# Fitting an antibody to a helical face of a DUF721 protein

A surface that mixes greasy and charged side chains asks two things of a binder: it must cover the nonpolar patches, and it must offer a partner to any charge it shields from water. The site considered here, on a DUF721 domain-containing protein from Croceimicrobium, poses this problem. It is almost entirely helical, with leucine, methionine and tyrosine lying among lysine, arginine and aspartate.

Target sequence: MDRNNTFKLGDAIGAFLKGHQLEERFFEAILKADWRDLMGDKVADKTNDISLEKGCLILYMSSAPLRQQLRLKQSRMIDYLNQKIGRGREPIRKVLIR

Starting antibody Fv: VH: QVQLVQSGAEVKKPGASVKVSCKASGYTFTDYLISWVRQAPGQGLEWMGVIDGGGNTDYAQKLQGRVTMTTDTSTSTAYMELRSLRSDDTAVYYCARDSKRGMDVWGQGTTVTVSS VL: DIQMTQSPSSLSASVGDRVTITCRASEDIGFGLSWYQQKPGKAPKLLIYAITNLQTGVPSRFSGSGSGTDFTLTISSLQPEDFATYYCQQFLVGSTFGQGTKLEIK

In silico complex, binder last:
């Protein structure tokens, strides 16, 4: 009998939640590293920063016309990005364009 | 089944306006964009513009100032109005549901003839 | 505006041929490339979205490829029902169709 190898339910839930936070940081890193290849030069040149927080992709863009264009195309963009980087998951659920 | 049904053919004189309707059924109207595309006789497809469920629009630069797109969400109907008609506006006008997968459902087309 | 140029403008081919149609964008358009098929007197039909994805019900003999500014539609073995006009479309800034490629029976 292994002494003290019993895990409490709270410990398993905590490890599960920490794993999901690390997974989100992983997807965020991919989005940052691959942004130009994913979205093309025009969008990448005008993207100042990217963050992924609780399923929300936040884009900081320096072009008002491009912000308007991407807002109209949010569902296509979300579907495309999840297909390209999501590895069978849907890490992006909404987009905010600032 | 998802369906877009457009209003009937129209004959107009130069300088007039035309308003084409596009009634949607079989899906939640406000969840999708509606794009308008026209095709002059023997010519290719020309994108005219798009409208979302909130009424936000983006128009082709060539048509800016002459086109207005609207929706009536209570009847699930989109409208495209083209003003100051010219003979080169003679075309078949299509509406299409513009989804995350592109324009996946098209209306049957509305022929607009502008005769001098 | 982003210009979309298709090549060739027309093409004659036989049943069973491999057919390639190209589309070139004037700028890098990223994810926004789709392909449509149109037969005379009918509305266009979506074939491929997001460069490579087949729309539901589209035969596997159709494929899309490319990136950046250069994109290709391929029909691996042409069937009688494939004689039509094909259009590419960008949807990054507004939208623009290519001028079309008419595919005719030889």
């Amino acid at each position: 009998m292994d002494r003290n190898n019993t895990f409490k339910l709270g410990d398993a839930i905590g490890a599960f939640l920490k794993g999901h936070q690390l997974e989100e940081r992983f997807f965020e890193a991919i989005l940052k590293a691959d942004w130009r290849d994913l979205m093309g030069d025009k969008v990448a040149d005008k993207t100042n920063d990217i963050s992924l927080e609780k399923g929300c992709l936040i884009l900081y863009m320096s072009s008002a016309p491009l912000r308007q264009q991407l807002r109209l195309k949010q569902s296509r963009m979300i579907d495309y990005l999840n297909q390209k980087i999501g590895r069978g998951r849907e890490p992006i659920r909404k987009v905010l364009i600032r | 089944q998802v369906q877009l049904v457009q209003s009937g053919a129209e004959v107009k004189k130069p300088g007039a306006s035309v308003k084409v309707s596009c009634k949607a059924s079989g899906y939640t109207f406000t969840d999708y964009l509606i794009s308008w595309v026209r095709q002059a006789p023997g010519q290719g497809l020309e994108w005219m513009g798009v409208i979302d469920g909130g009424g936000n629009t983006d128009y082709a630069q060539k048509l800016q100032g002459r086109v207005t797109m609207t929706t009536d969400t209570s009847t699930s109907t989109a409208y495209m109005e083209l003003r100051s008609l010219r003979s080169d506006d003679t075309a078949v006008y299509y509406c299409a549901r513009d989804s995350k997968r592109g324009m996946d459902v098209w209306g049957q087309g509305t022929t607009v003839t502008v005769s001098s | 505006d982003i210009q979309m140029t298709q090549s060739p403008s027309s093409l004659s081919a036989s049943v069973g041929d491999r057919v390639t149609i190209t589309c070139r964008a004037s700028e890098d358009i990223g994810f926004g490339l789709s392909w449509y098929q149109q037969k005379p007197g009918k509305a266009p039909k979506l074939l491929i979205y997001a460069i490579t994805n087949l729309q539901t019900g589209v035969p596997s003999r159709f494929s899309g490829s490319g990136s950046g500014t250069d994109f290709t539609l391929t029909i691996s073995s042409l069937q009688p029902e494939d004689f039509a006009t094909y259009y590419c479309q960008q949807f990054l800034v507004g939208s623009t169709f290519g001028q079309g490629t008419k595919l005719e029976i030889k």

Every structure and binding outcome below comes from computation, not experiment. Binder residues are marked HC (heavy chain) or LC (light chain) and numbered sequentially along each chain, not by an antibody scheme. Unmarked residues belong to the target. Each trial mutates the best design so far, called the reference.

## Trial 1

LC F31L, G32A and F91W are made together. LC Phe31, in CDR-L1, rests against Met39, Arg76, Met77 and Tyr80, while LC Gly32 has no lasting contact. LC Phe91, in CDR-L3, lies against Lys73 and Arg76.

The variant is predicted to bind worse, so the starting design remains the reference. No reliable complex emerges to show which mutation is responsible.

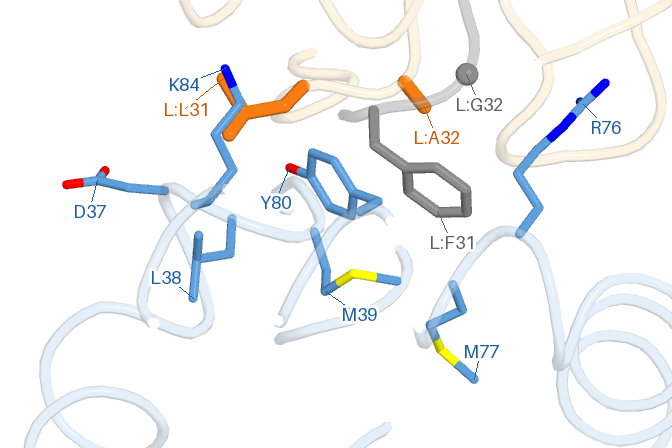
LC F31L and G32A near Met39, Arg76, Met77 and Tyr80, with old side chains gray, new ones orange and target residues blue. Dashes in these pictures mark polar contacts in a single prediction; only those that persist from model to model count as bonds in the text.

## Trial 2

LC F31L and F91W are now combined with HC D98E and S99G in CDR-H3. HC Asp98 forms a salt bridge with Arg76, and HC Ser99 makes a backbone hydrogen bond to it.

This design is a better predicted binder and becomes the reference. HC Glu98 keeps the salt bridge, while HC Gly99 only grazes Arg76. LC Leu31 meets Leu38, Tyr80 and Lys84, with backbone hydrogen bonds to the first two, and the larger ring of LC Trp91 extends to Tyr80. Closer enclosure of Tyr80 may outweigh a lost salt bridge between HC Lys100 and Asp79. Both LC mutations also appeared in trial 1, so their company evidently matters.

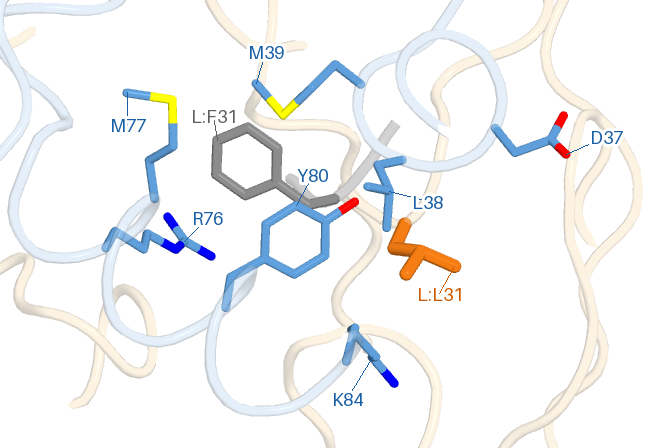
LC F31L beside Leu38, Met39, Tyr80 and Lys84.

## Trial 3

HC L33P replaces a CDR-H1 leucine that only brushes Leu72.

Predicted binding is far better, and the mutation is carried forward. The contacts do not explain this: HC Pro33 is equally peripheral, and LC Ser34 loses a hydrogen bond to Arg76. Proline restricts backbone rotation and may hold the loop in a useful shape.

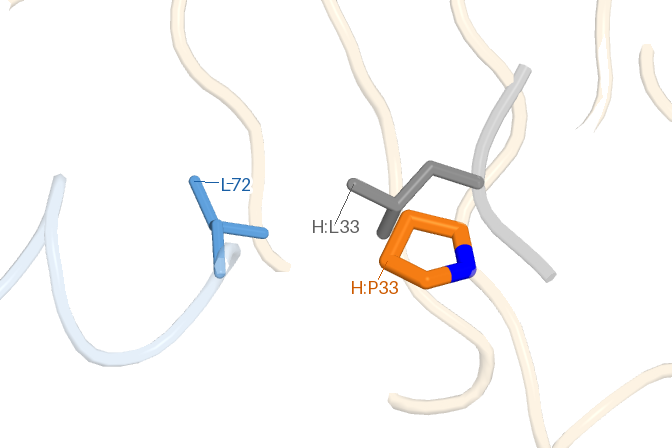
HC L33P near Leu72.

## Trial 4

HC V50A accompanies LC G30F, Y49K and G94F. HC Val50 grazes Leu72, and LC Gly30 skims the stretch from Asp37 to Gly40. LC Tyr49, in the framework, leans on Tyr80, and LC Gly94 makes a backbone hydrogen bond to Lys73.

The result is a far poorer predicted binder, with no dependable placement on the target. Phenyl rings may not fit where glycines approach the target, though the other mutations could also contribute.

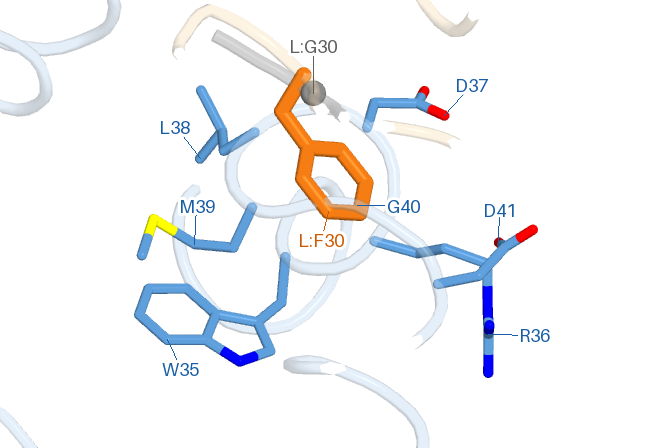
LC G30F, overlaid on the reference pose, beside Asp37, Leu38, Met39 and Gly40.

## Trial 5

HC D52F changes a CDR-H2 aspartate that sits against Leu72.

On its own, this mutation is predicted to bind far worse, and the binding mode becomes uncertain. A nonpolar ring might seem a natural partner for leucine, but it may be too bulky here, or the loop may need the aspartate.

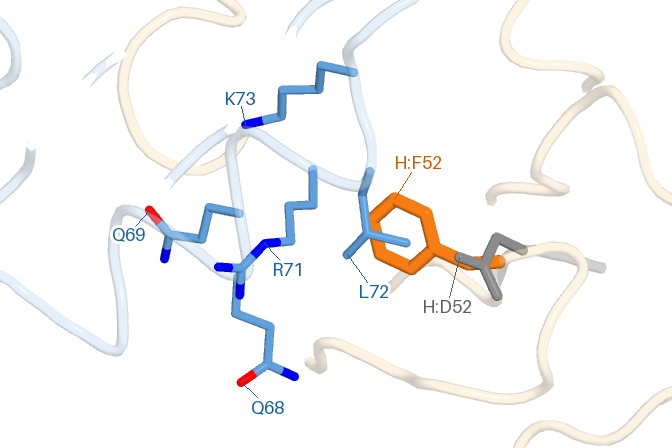
HC D52F, overlaid on the reference pose, near Gln69, Arg71, Leu72 and Lys73.

## Trial 6

The mutations are HC R101Y and G102Y with LC N53S and L92D. HC Arg101 makes a backbone hydrogen bond to Tyr80, and HC Gly102 lightly contacts Arg76 and Tyr80. LC Asn53 hydrogen-bonds to Gln83, and LC Leu92 covers Met39.

The variant is predicted to bind far worse. The antibody shifts, and LC Glu27 loses its salt bridge to Lys42. HC Tyr101 meets Arg76 and hydrogen-bonds to Asp79, but HC Tyr102 and LC Ser53 find no steady partner. LC Asp92 makes a backbone hydrogen bond to Lys73 and leaves Met39, so lost nonpolar contact is one plausible cost.

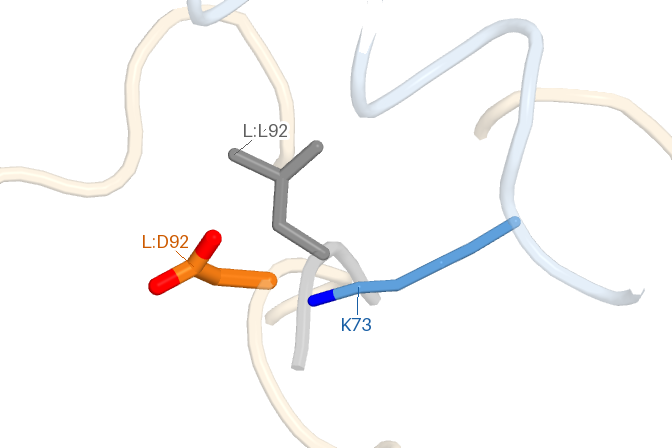
LC L92D near Lys73, with the reference binder overlaid on the new pose.

## Trial 7

HC E98Q and R101Y join LC A50M and L92Q. HC Glu98 pairs with Arg76, HC Arg101 and LC Ala50 both contact Tyr80, and LC Leu92 lies on Met39.

Again the design is a far poorer predicted binder, and it has no well-defined pose. Glutamine cannot preserve the salt bridge at HC 98 and is a polar substitute for LC Leu92; either could matter.

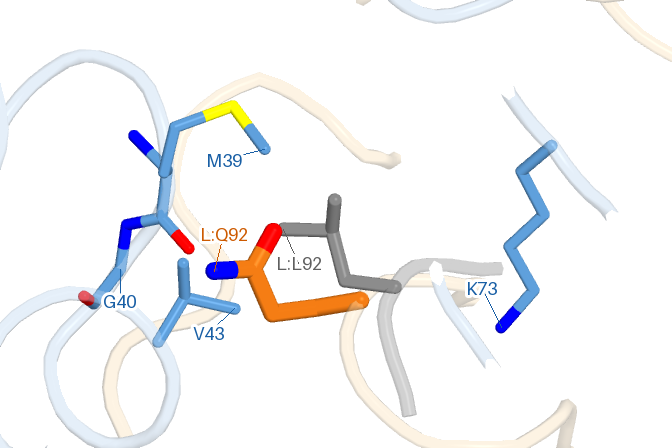
LC L92Q, overlaid on the reference pose, near Met39, Val43 and Lys73.

## Trial 8

HC P33F and G53A are tested with LC N53D and S95G. HC Pro33 brushes Leu72, and LC Asn53 hydrogen-bonds to Gln83. HC Gly53 and LC Ser95 make no persistent contact.

This combination is predicted to bind far worse and yields no trustworthy complex. Removing the proline gained in trial 3 is a likely contributor, although it is not isolated here.

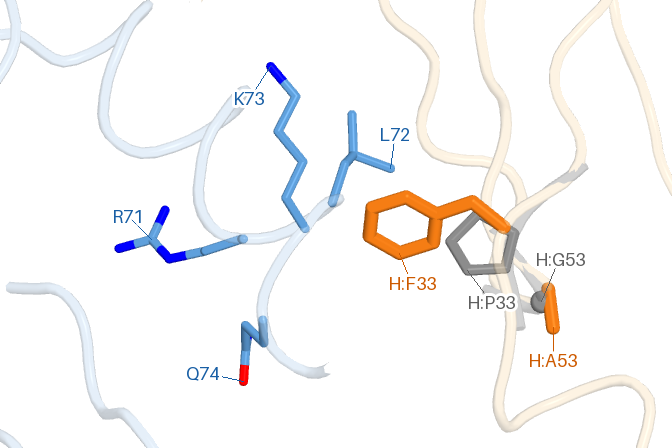
HC P33F and G53A, overlaid on the reference pose, near Arg71, Leu72 and Lys73.

## Trial 9

HC R101S is combined with LC I29V and the reversion L31F. HC Arg101 has its backbone hydrogen bond to Tyr80, LC Ile29 skims Met39 and Gly40, and LC Leu31 contacts Leu38, Tyr80 and Lys84.

A far poorer predicted binder results. HC Ser101 only grazes Arg76, and LC Val29 loses touch with the target. LC Phe31 returns to Met39, Met77 and Tyr80, giving up the backbone bond to Leu38, while LC Trp91 comes away from Tyr80. The fit around that tyrosine may have suffered.

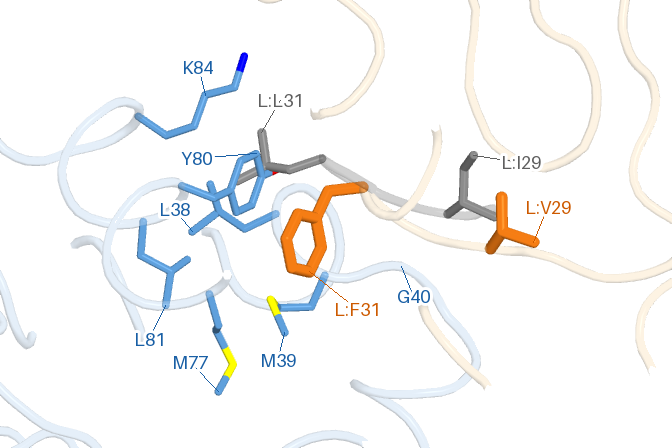
LC L31F and I29V beside Leu38, Met39, Met77 and Tyr80.

## Trial 10

LC L92S alone replaces the leucine that covers Met39.

The mutant is predicted to bind far worse. LC Ser92 hydrogen-bonds to the Met39 backbone, but this apparently cannot repay the lost hydrophobic contact. The same reasoning fits aspartate and glutamine in trials 6 and 7.

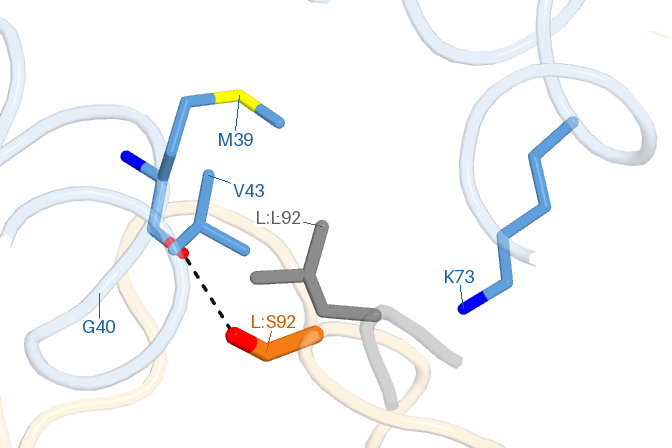
LC L92S near Met39, Gly40, Val43 and Lys73.

## Trial 11

HC V50L, E98Q and G102S accompany LC W91S. HC Val50 grazes Leu72, HC Glu98 pairs with Arg76, and HC Gly102 skims Arg76 and Tyr80. LC Trp91 spans Lys73, Arg76 and Tyr80.

Predicted binding is far worse, and the antibody cannot be placed with confidence. Arg76 would lose both a countercharge and an aromatic neighbor, which may explain the result.

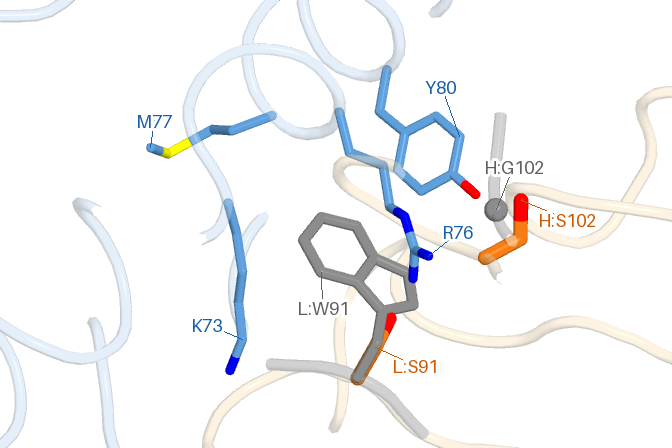
LC W91S and HC G102S, overlaid on the reference pose, near Lys73, Arg76, Met77 and Tyr80.

## Trial 12

HC Y32E and G99R are made with LC G94N. HC Tyr32 lightly contacts Ser75, HC Gly99 brushes Arg76, and LC Gly94 has its backbone hydrogen bond to Lys73.

This too is a far poorer predicted binder without a settled pose. HC Arg99 may repel Arg76, and LC 94 may lack room for a side chain, as trial 4 also suggests.

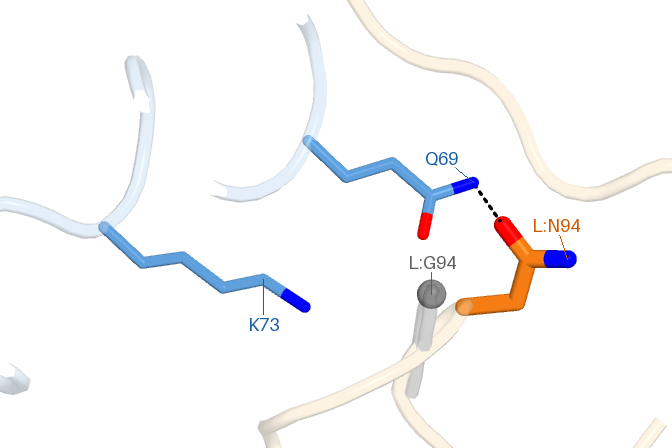
LC G94N near Gln69 and Lys73.

## Trial 13

LC G30F, S34D, Y49A and T52I all alter one chain. LC Gly30 skims Asp37 through Gly40, LC Ser34 grazes Tyr80, and LC Tyr49 leans on it. LC Thr52 has no stable contact.

The design is predicted to bind far worse, and no convincing complex forms. As in trial 4, it enlarges LC Gly30 and removes the LC Tyr49 ring, so these possible causes remain entangled.

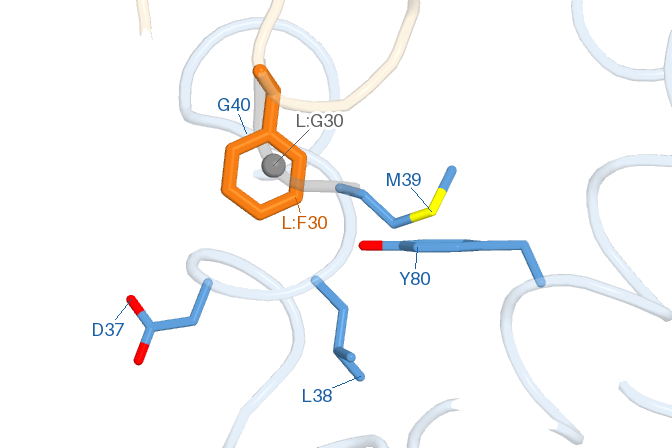
LC G30F beside Asp37, Leu38, Met39, Gly40 and Tyr80.

## Trial 14

LC G32A is combined with LC I51A and N53L in CDR-L2. Neither LC Gly32 nor LC Ile51 steadily touches the target, while LC Asn53 hydrogen-bonds to Gln83.

The variant is predicted to bind better and becomes the reference. LC Leu53 now rests against Gln83, LC Ala32 brushes Tyr80, and LC Ala51 stays clear. Elsewhere, HC Arg101 gains a salt bridge to Asp79, LC Thr52 hydrogen-bonds to Lys84, and LC Leu92 reaches Val43. LC Leu31 loses its backbone bond to Leu38, and LC Trp91 its packing against Lys73. The benefit seems to be a distributed readjustment that cannot be assigned to one mutation.

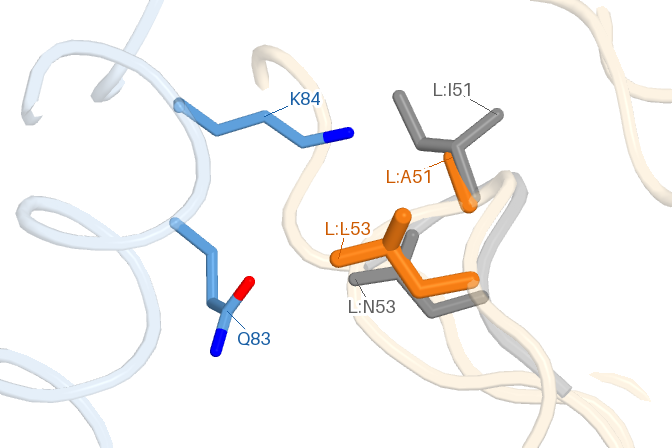
LC N53L and I51A near Gln83 and Lys84.

## Trial 15

HC R101M replaces the arginine now paired with Asp79.

The mutant is a poorer predicted binder and is set aside. HC Met101 makes only glancing contact with Arg76 and Asp79. Methionine is long and flexible but uncharged, so the missing salt bridge is the likely cost.

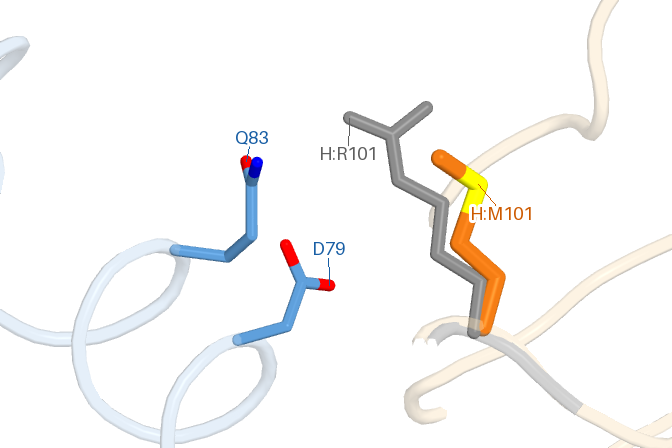
HC R101M near Asp79 and Gln83.

## Trial 16

HC Y32F removes the hydroxyl from a tyrosine that lightly contacts Ser75.

Predicted binding is essentially unchanged, and the reference stays. HC Phe32 sits more closely against Ser75, and the hydroxyl appears to contribute little.

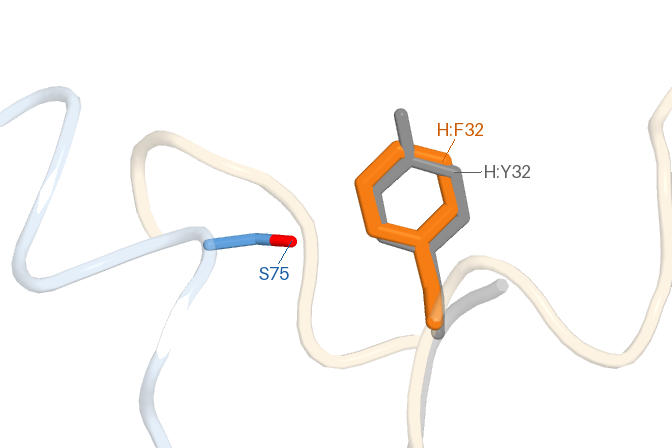
HC Y32F beside Ser75.

## What the target asks of a binder

The best design comes from trial 14. It carries HC L33P, D98E and S99G with LC F31L, G32A, I51A, N53L and F91W. It is predicted to bind far better than the start, with a confidently modelled interface.

Final Fv: VH: QVQLVQSGAEVKKPGASVKVSCKASGYTFTDYPISWVRQAPGQGLEWMGVIDGGGNTDYAQKLQGRVTMTTDTSTSTAYMELRSLRSDDTAVYYCAREGKRGMDVWGQGTTVTVSS VL: DIQMTQSPSSLSASVGDRVTITCRASEDIGLALSWYQQKPGKAPKLLIYAATLLQTGVPSRFSGSGSGTDFTLTISSLQPEDFATYYCQQWLVGSTFGQGTKLEIK

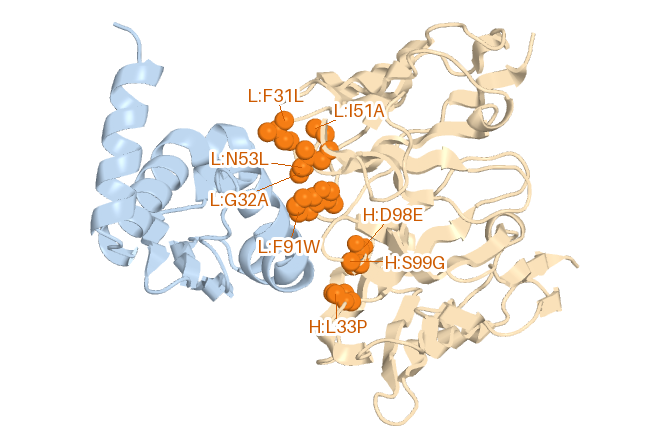
The final complex, with the target pale blue, the binder pale orange and side chains that differ from the start as orange spheres.

The predictions favor nonpolar cover for Met39, Val43 and Tyr80, with opposite charges for the neighboring ionic groups. Single mutations give the firmest support: leucine at LC 92 against Met39 and Val43, arginine at HC 101 opposite Asp79, proline at HC 33, and aspartate rather than phenylalanine at HC 52 beside Leu72.

Combined mutations and modelled contacts also point to an acid at HC 98 for Arg76, and to LC Leu31 and Trp91 around Tyr80. LC Glu27 pairs with Lys42, LC Leu53 lies against Gln83, and the CDR-L3 backbone holds Lys73.

The predictions argue against polar replacements for LC Leu92 and against neutralizing HC Arg101. More tentatively, they discourage neutralizing HC Glu98, removing the LC Tyr49 ring, or enlarging LC Gly30 and Gly94.